# Nanobody design against a bacterial YdhG-like domain-containing protein

Target, a YdhG-like domain-containing protein from bacteria: MEVARPGDRAVSWGWGPKKMSEAYAYALTYKDHVNLGFYRGADLPDPHGRLKGTGKSMRHLSIRHPDEVSDPAVRDLIVAAREERRKTLGLPG

Starting nanobody, numbered sequentially along the chain: QVQLVESGGGLVQPGGSLRLSCVASGFTSSPNLMNWFRQAPGKEREFVAGVFSSGGTTYYADSVKGRFTVSRDDAKNTVYLQMNSLKPEDTGVYYCKRFDFYSGESLWGQGTQVTVSS

Backbone model:
Amino acid sequence: MEVARPGDRAVSWGWGPKKMSEAYAYALTYKDHVNLGFYRGADLPDPHGRLKGTGKSMRHLSIRHPDEVSDPAVRDLIVAAREERRKTLGLPG
Amino acid sequence: QVQLVESGGGLVQPGGSLRLSCVASGFTSSPNLMNWFRQAPGKEREFVAGVFSSGGTTYYADSVKGRFTVSRDDAKNTVYLQMNSLKPEDTGVYYCKRFDFYSGESLWGQGTQVTVSS
């Protein structure tokens, strides 16, 4: 489920419309990059050290060249984020 | 079934223009990144341009900035590449690629040939 957030600052997606409980990822668009963020990023395995951020739960990575999404580490983080929320919400796989 | 189909390639003289299209079918609505790549004979496939589904943010390889414009029409599930001021070095097979932020999966189109020659 894709949800635009007020102020046109982010688009988020997840298992439902609620940002901190049901969404697992978001995108913030900048002039020369996109930050791909994870609301529960602190809970994700990050074996390649791609995630940035020091807050309680939210982490992100910066995509400065669109081909960077071809890196398996990016797909693995998206899959892990999706699964973390699915399991926490008790949803079938 | 899901698929990406490129069209609009062809033979054009240097300085000419072409408009490529990539029609996406069978996909559910989701945040995605639509990229154009090209591959010249004997070379690796290289990024050309991309457009993000939300906000419409666009990206360009340095070699095409100012000459190529990527755009999308989500109502038609289509991404375009307007190629102006074409050069012989732009010759190659142009591929559309869709990255789905929901699944983390990518899909490639079959490619369309662009040949810039006098």

All structures and outcomes described here were predicted by computation, and none was measured in an experiment.

Mutant 1. Replacing F with T at position 99, in CDR3, gave a much lower predicted affinity than the starting design, which served as the first baseline. F99 had rested against V69 and I78, hydrophobic residues in helices of the target. With threonine there, the nanobody could not be placed reliably on the target. A short, partly polar side chain probably could not cover the surface that the phenyl ring had covered. The baseline kept F99.

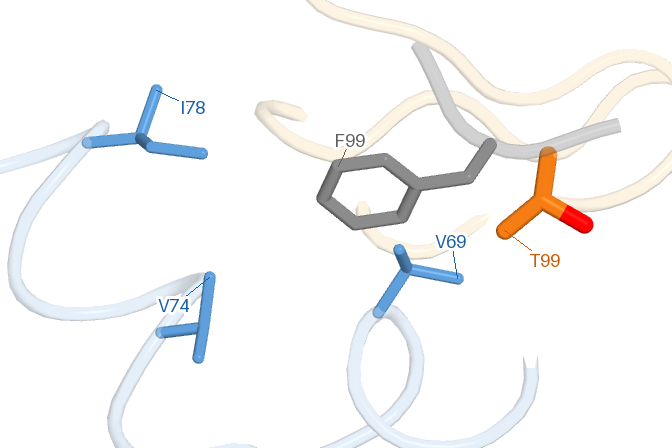
F to T at position 99 beside target V69, V74 and I78, with the old side chain in gray, the new one in orange and target residues in blue. Throughout, dashed lines are the polar contacts of just the one model drawn; the discussion ignores those that don't recur across predictions.

Mutant 2. L to V at position 33 in CDR1, together with S to N at position 54 in CDR2, raised the predicted affinity. The smaller V33 still touched target P66 but no longer reached V69. S54 had hydrogen-bonded to target E2 and lain against V11, whereas N54 bonded to T29 and the backbone of R9. Elsewhere, the binder's N35 and F52 both met target P66, with N35 bonding to its backbone, while binder P31 lost target E2 and binder Y102 stopped leaning on target Y24. A closer fit around P66 or the longer reach of the amide may have helped, but the replacements were not tested separately. Both entered the baseline.

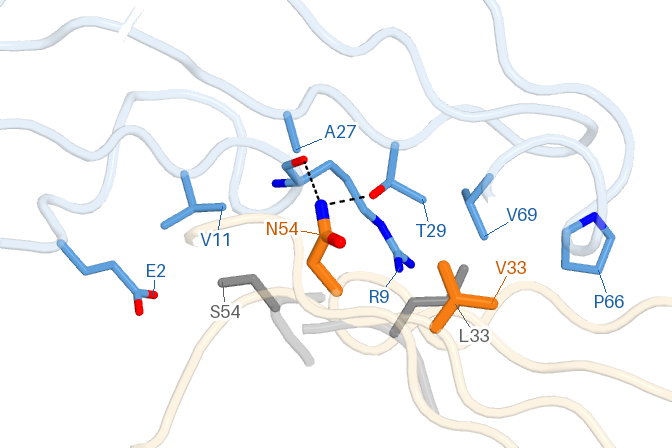
L to V at position 33 and S to N at position 54, with target E2, R9, V11, T29, P66 and V69.

Mutant 3. Two CDR3 replacements, F to K at position 99 and Y to S at position 102, sent the predicted affinity far below the baseline. No dependable binding arrangement emerged. In the baseline, Y102 touched target W13 and hydrogen-bonded to target E2 and, through its own backbone, to Y24. Lysine at 99 would have brought a charge to the nonpolar target pair V69 and I78. That made it the likelier cause in light of mutant 1, although this pairing could not prove it. Neither replacement was kept.

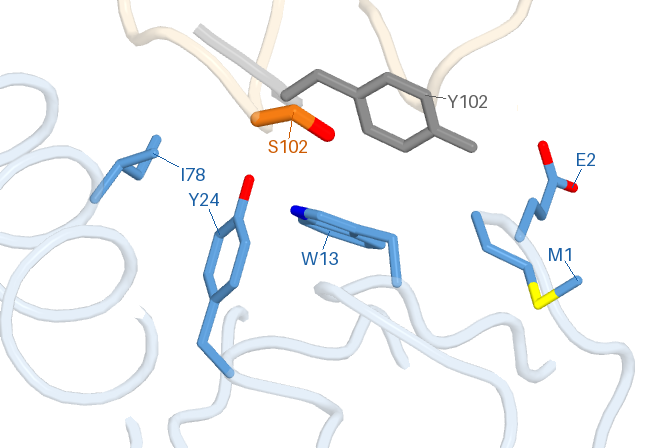
Y to S at position 102, overlaid on the baseline pose, with target E2, W13, Y24 and I78.

Mutant 4. With F to N at position 52, in CDR2, predicted affinity was much lower. The ring of F52 had sat against target V34, I63 and P66, bridging strand residues and a helix. A small polar amide was presumably a poor substitute among these hydrocarbon side chains, and the modelled complex became uncertain. F52 stayed.

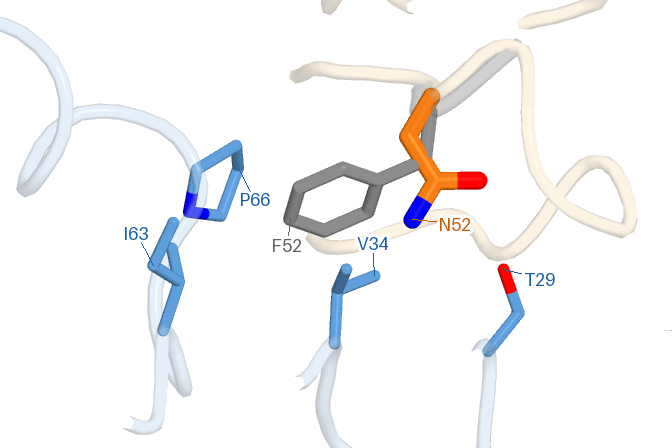
F to N at position 52, overlaid on the baseline pose, with target T29, V34, I63 and P66.

Mutant 5. Changing Y to N at position 59, also in CDR2, gave a higher predicted affinity. Y59 had lain along target R64, H65 and P66 and bonded to the backbones of D32 and R64. N59 kept H65 and P66 and formed a hydrogen bond to D67 instead. Binder F52 gained target H65 and binder F99 gained target V74, while the framework residues F37 and F47 lost their contacts. The smaller residue may have let the binder settle differently around the start of the target helix. Unlike position 52, this one did not seem to need a ring, and N59 was carried forward.

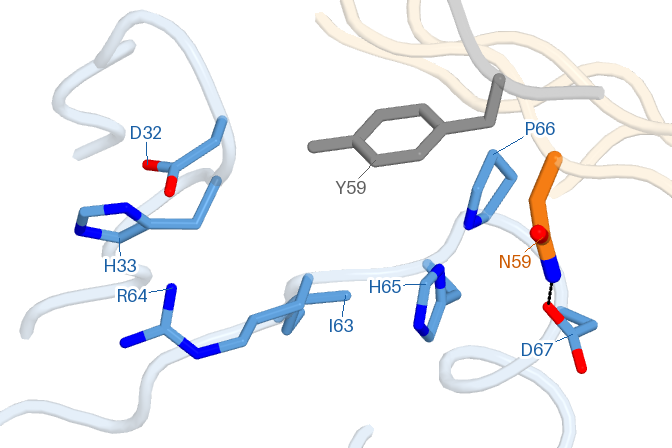
Y to N at position 59, with target D32, R64, H65, P66 and D67.

Mutant 6. This mutant combined V to W at position 51 and N to K at position 59 in CDR2 with F to L at position 99 and Y to L at position 102 in CDR3. Its predicted affinity was much lower. W51, like the valine before it, only grazed target P66, and K59 lost the bond to target D67. L99 retained target V69 but reached neither V74 nor I78. L102 gave up target E2, W13 and the backbone bond to Y24. The whole binder shifted, and its N35 came away from target P66. No single replacement could be blamed, and all were discarded.

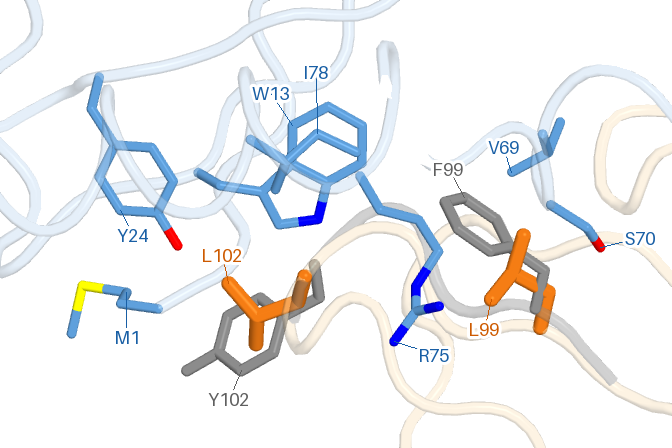
F to L at position 99 and Y to L at position 102, with target W13, Y24, V69 and I78.

Mutant 7. N to D at position 35, at the end of CDR1, lowered the predicted affinity. N35 had touched target P66 and hydrogen-bonded to its backbone, whereas D35 only brushed P66, D67 and V69. The two side chains are similar in shape, but asparagine can donate a hydrogen bond to a backbone carbonyl and charged aspartate cannot. Repulsion from target D67 may have added to the cost. A bond gained between binder K97 and target S70 did not compensate, so N35 remained.

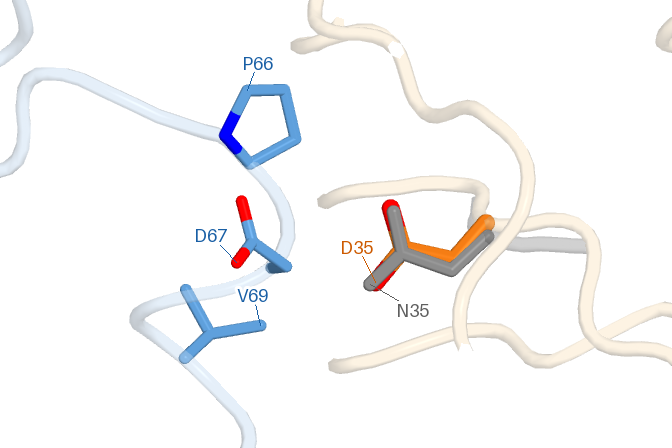
N to D at position 35, with target P66, D67 and V69.

Mutant 8. Predicted affinity fell sharply with N to Y at position 35. The complex could not be modelled with any certainty. Tyrosine can donate a hydrogen bond, but from the far end of a bulky ring that probably did not fit beside target P66. Together with mutant 7, this suggested that the site called for a compact donor. The baseline was unchanged.

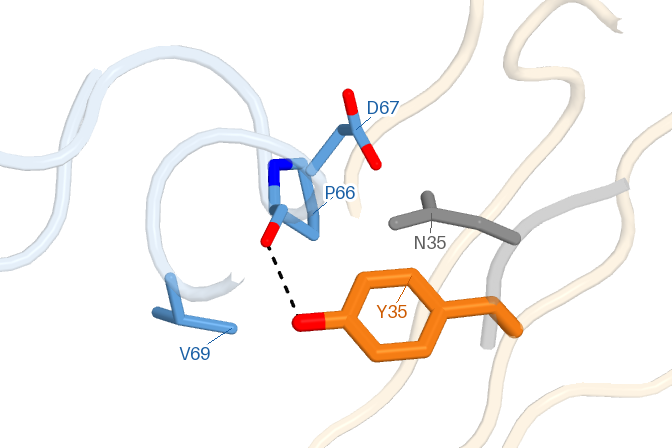
N to Y at position 35, with target P66, D67 and V69.

Mutant 9. Y to V at position 102 left the predicted affinity about the same. Valine lost the contact with target E2 but still touched W13 and kept the backbone hydrogen bond to Y24. A bond made by the main chain does not require a particular side chain, which may explain why the ring was dispensable. With no clear gain, the baseline retained Y102.

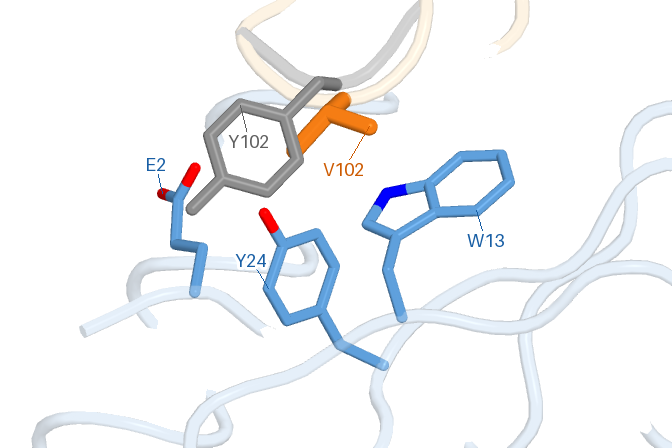
Y to V at position 102, with target E2, W13 and Y24.

Mutant 10. G to L at position 56, T to G at position 57 and N to E at position 59, all in CDR2, were combined with Y to S at position 102, and predicted affinity rose. L56 leaned on target K31, where glycine had made no steady contact, and plausibly covered the hydrocarbon part of the lysine. G57 lost the bond that T57 had made to the K31 backbone. E59 stayed against target H65 and P66 and bonded to the backbone of D67, while S102 kept target W13 and Y24. Binder F52 gained target H33, and binder N54 touched target T29 and bonded to the Y30 backbone, although binder F99 lost target V74 and binder F101 lost target I63. A better fit of CDR2 along the target loop was a plausible explanation, but no replacement could be credited alone. All four joined the baseline. The tolerance of S102 also pointed further to K99 as the problem in mutant 3.

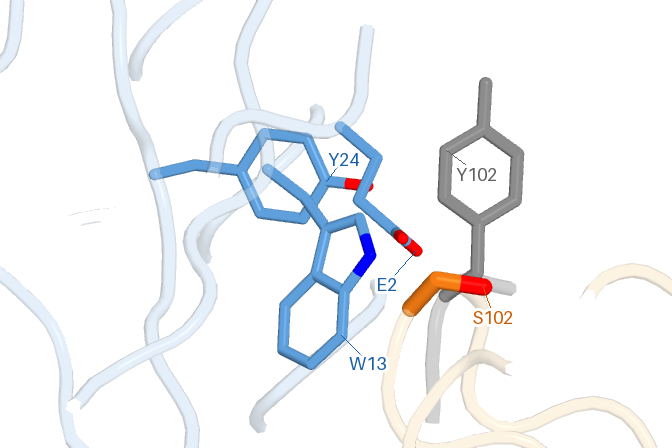
Y to S at position 102, with target E2, W13 and Y24.

Mutant 11. Predicted affinity was higher with P to V at position 31, in CDR1. Valine touched the same target strand residues as proline, V11, W13 and A27, so its own contacts did not explain the gain. However, the backbone of neighboring binder S30 formed a bond to target E2, and binder F101 regained target I63. Removing proline's constraint on the main chain may have let the loop adjust while keeping a nonpolar side chain in place. V31 became part of the baseline.

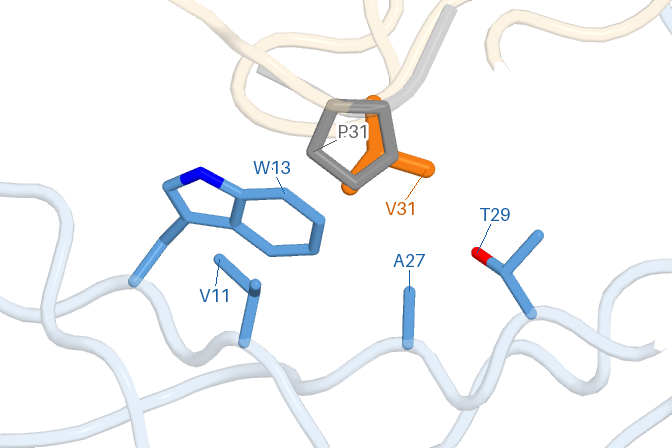
P to V at position 31, with target V11, W13, A27 and T29.

Mutant 12. The replacements L to E at position 56, E to S at position 59, F to Y at position 101 and S to T at position 102 together gave a lower predicted affinity. E56 hardly reached target K31 despite its opposite charge, and S59 lost the bond to the target D67 backbone. In CDR3, F101 had nestled among target W13, V34, L36, I63 and V69, but Y101 missed I63 and V69, perhaps because its hydroxyl suited this nonpolar pocket poorly. New hydrogen bonds from binder T102, S29 and K97 to target W13, E2 and S70, respectively, did not make up the difference. The individual effects could not be separated, and the set was dropped.

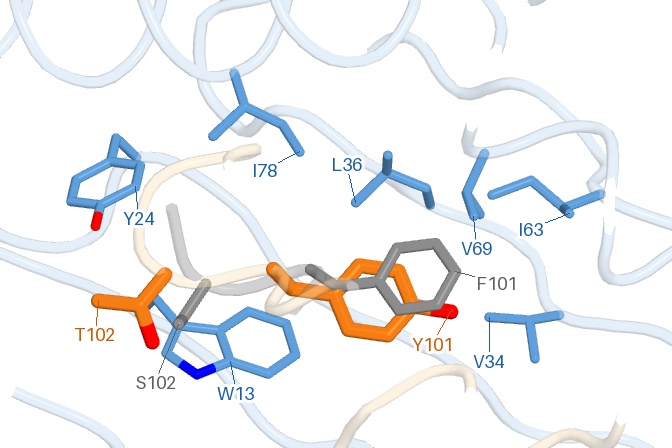
F to Y at position 101 and S to T at position 102, with target W13, Y24, V34, L36, I63 and V69.

Mutant 13. F to I at position 101 reduced the predicted affinity. Isoleucine held on to target W13 and L36 but lost V34, I63 and V69, and a contact regained between binder F99 and target V74 did not offset this. Hydrophobicity alone was apparently not enough, and the pocket seemed to need the reach and flat shape of a phenyl ring. F101 was retained.

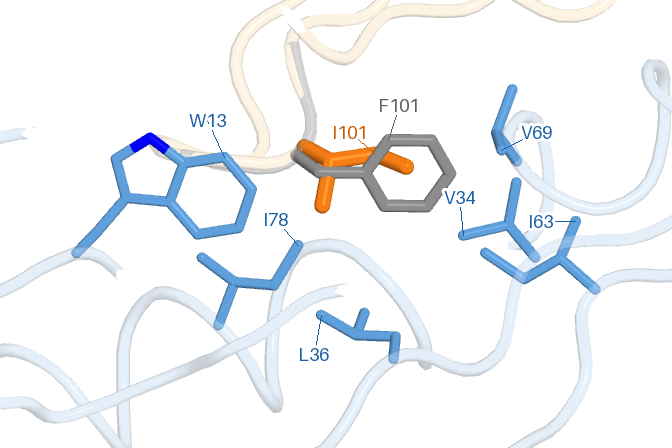
F to I at position 101, with target W13, V34, L36, I63 and V69.

Mutant 14. S to G at position 102 made no appreciable difference to the predicted affinity. The contact with target W13 disappeared, but the backbone bond to target Y24 survived. As in mutant 9, the main chain appeared to matter more than the side chain. S102 stayed in the baseline.

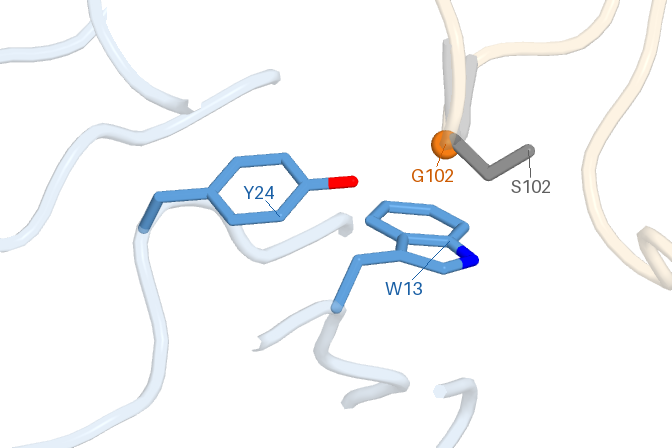
S to G at position 102, with target W13 and Y24.

Mutant 15. When L to N at position 56 was paired with G to E at position 57, predicted affinity was far lower. In the baseline, L56 lay against target K31, and G57 had by now formed a backbone-to-backbone bond with that residue. The mutant had no trustworthy placement on the target. Glutamate may have crowded the loop or been repelled by target D32, and asparagine offered less nonpolar surface than leucine. Either could have contributed, and neither was adopted.

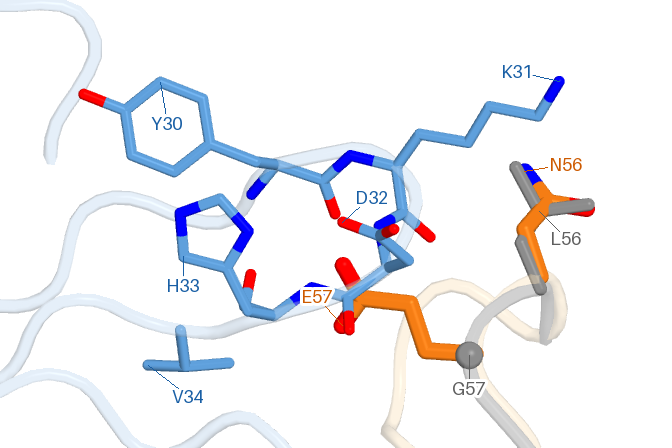
L to N at position 56 and G to E at position 57, overlaid on the baseline pose, with target Y30, K31, D32 and H33.

Mutant 16. F to R at position 99 produced a large drop in predicted affinity. Again, no reliable complex was found once the ring against target V69 and I78 was gone. Arginine is large, but its charged tip presumably suited this patch no better than lysine or threonine had. The baseline kept F99.

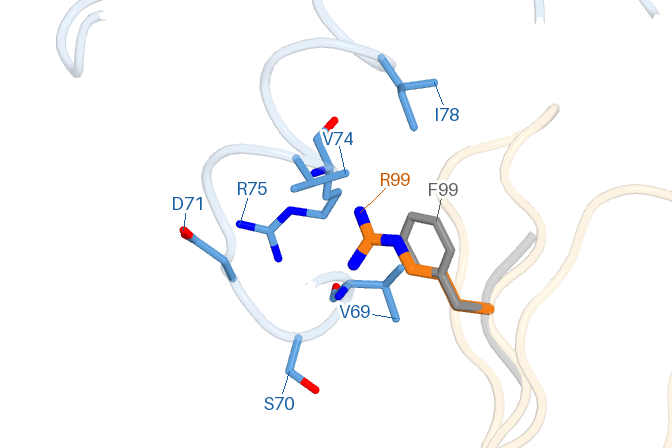
F to R at position 99, overlaid on the baseline pose, with target V69, V74, R75 and I78.

The best design overall was mutant 11, with a much higher predicted affinity than the starting nanobody and a confidently modelled interface. It differed from the start by V31, V33, N54, L56, G57, E59 and S102.

Final sequence: QVQLVESGGGLVQPGGSLRLSCVASGFTSSVNVMNWFRQAPGKEREFVAGVFSNGLGTEYADSVKGRFTVSRDDAKNTVYLQMNSLKPEDTGVYYCKRFDFSSGESLWGQGTQVTVSS

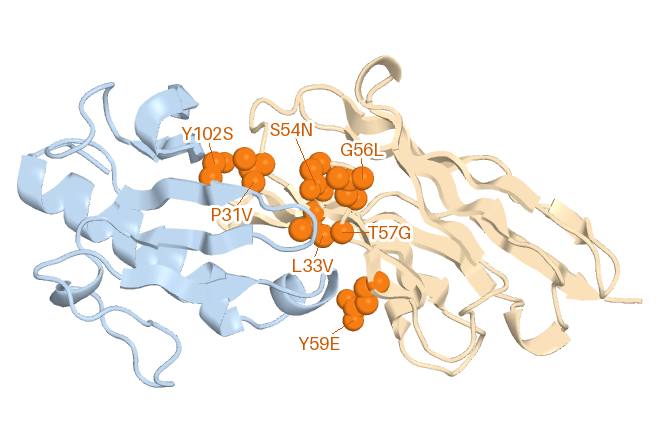
The whole final complex, with the target in pale blue, the binder in pale orange and side chains that differ from the start as orange spheres.

Against this target, the predictions favored phenylalanine at three binder positions: 52 against target V34, I63 and P66; 99 against target V69 and I78; and 101 in the pocket lined by target W13, V34, L36, I63 and V69. They also favored a compact hydrogen-bond donor, asparagine, at binder position 35 facing the target P66 backbone.

Around this core, they preferred valine to proline at binder position 31, against the target's strands, and asparagine to tyrosine at 59, beside target H65 and P66. Binder V33, N54, L56, G57 and E59 were supported only in combinations, with N54, L56 and G57 following the target from T29 to K31. Binder position 102 accepted large or small side chains as long as its backbone bond to target Y24 persisted.

The changes to avoid, according to these predictions, were polar or charged residues in place of F52 or F99, a smaller aliphatic residue in place of F101, an acidic or bulky residue at 35, and the pairing of N56 with E57.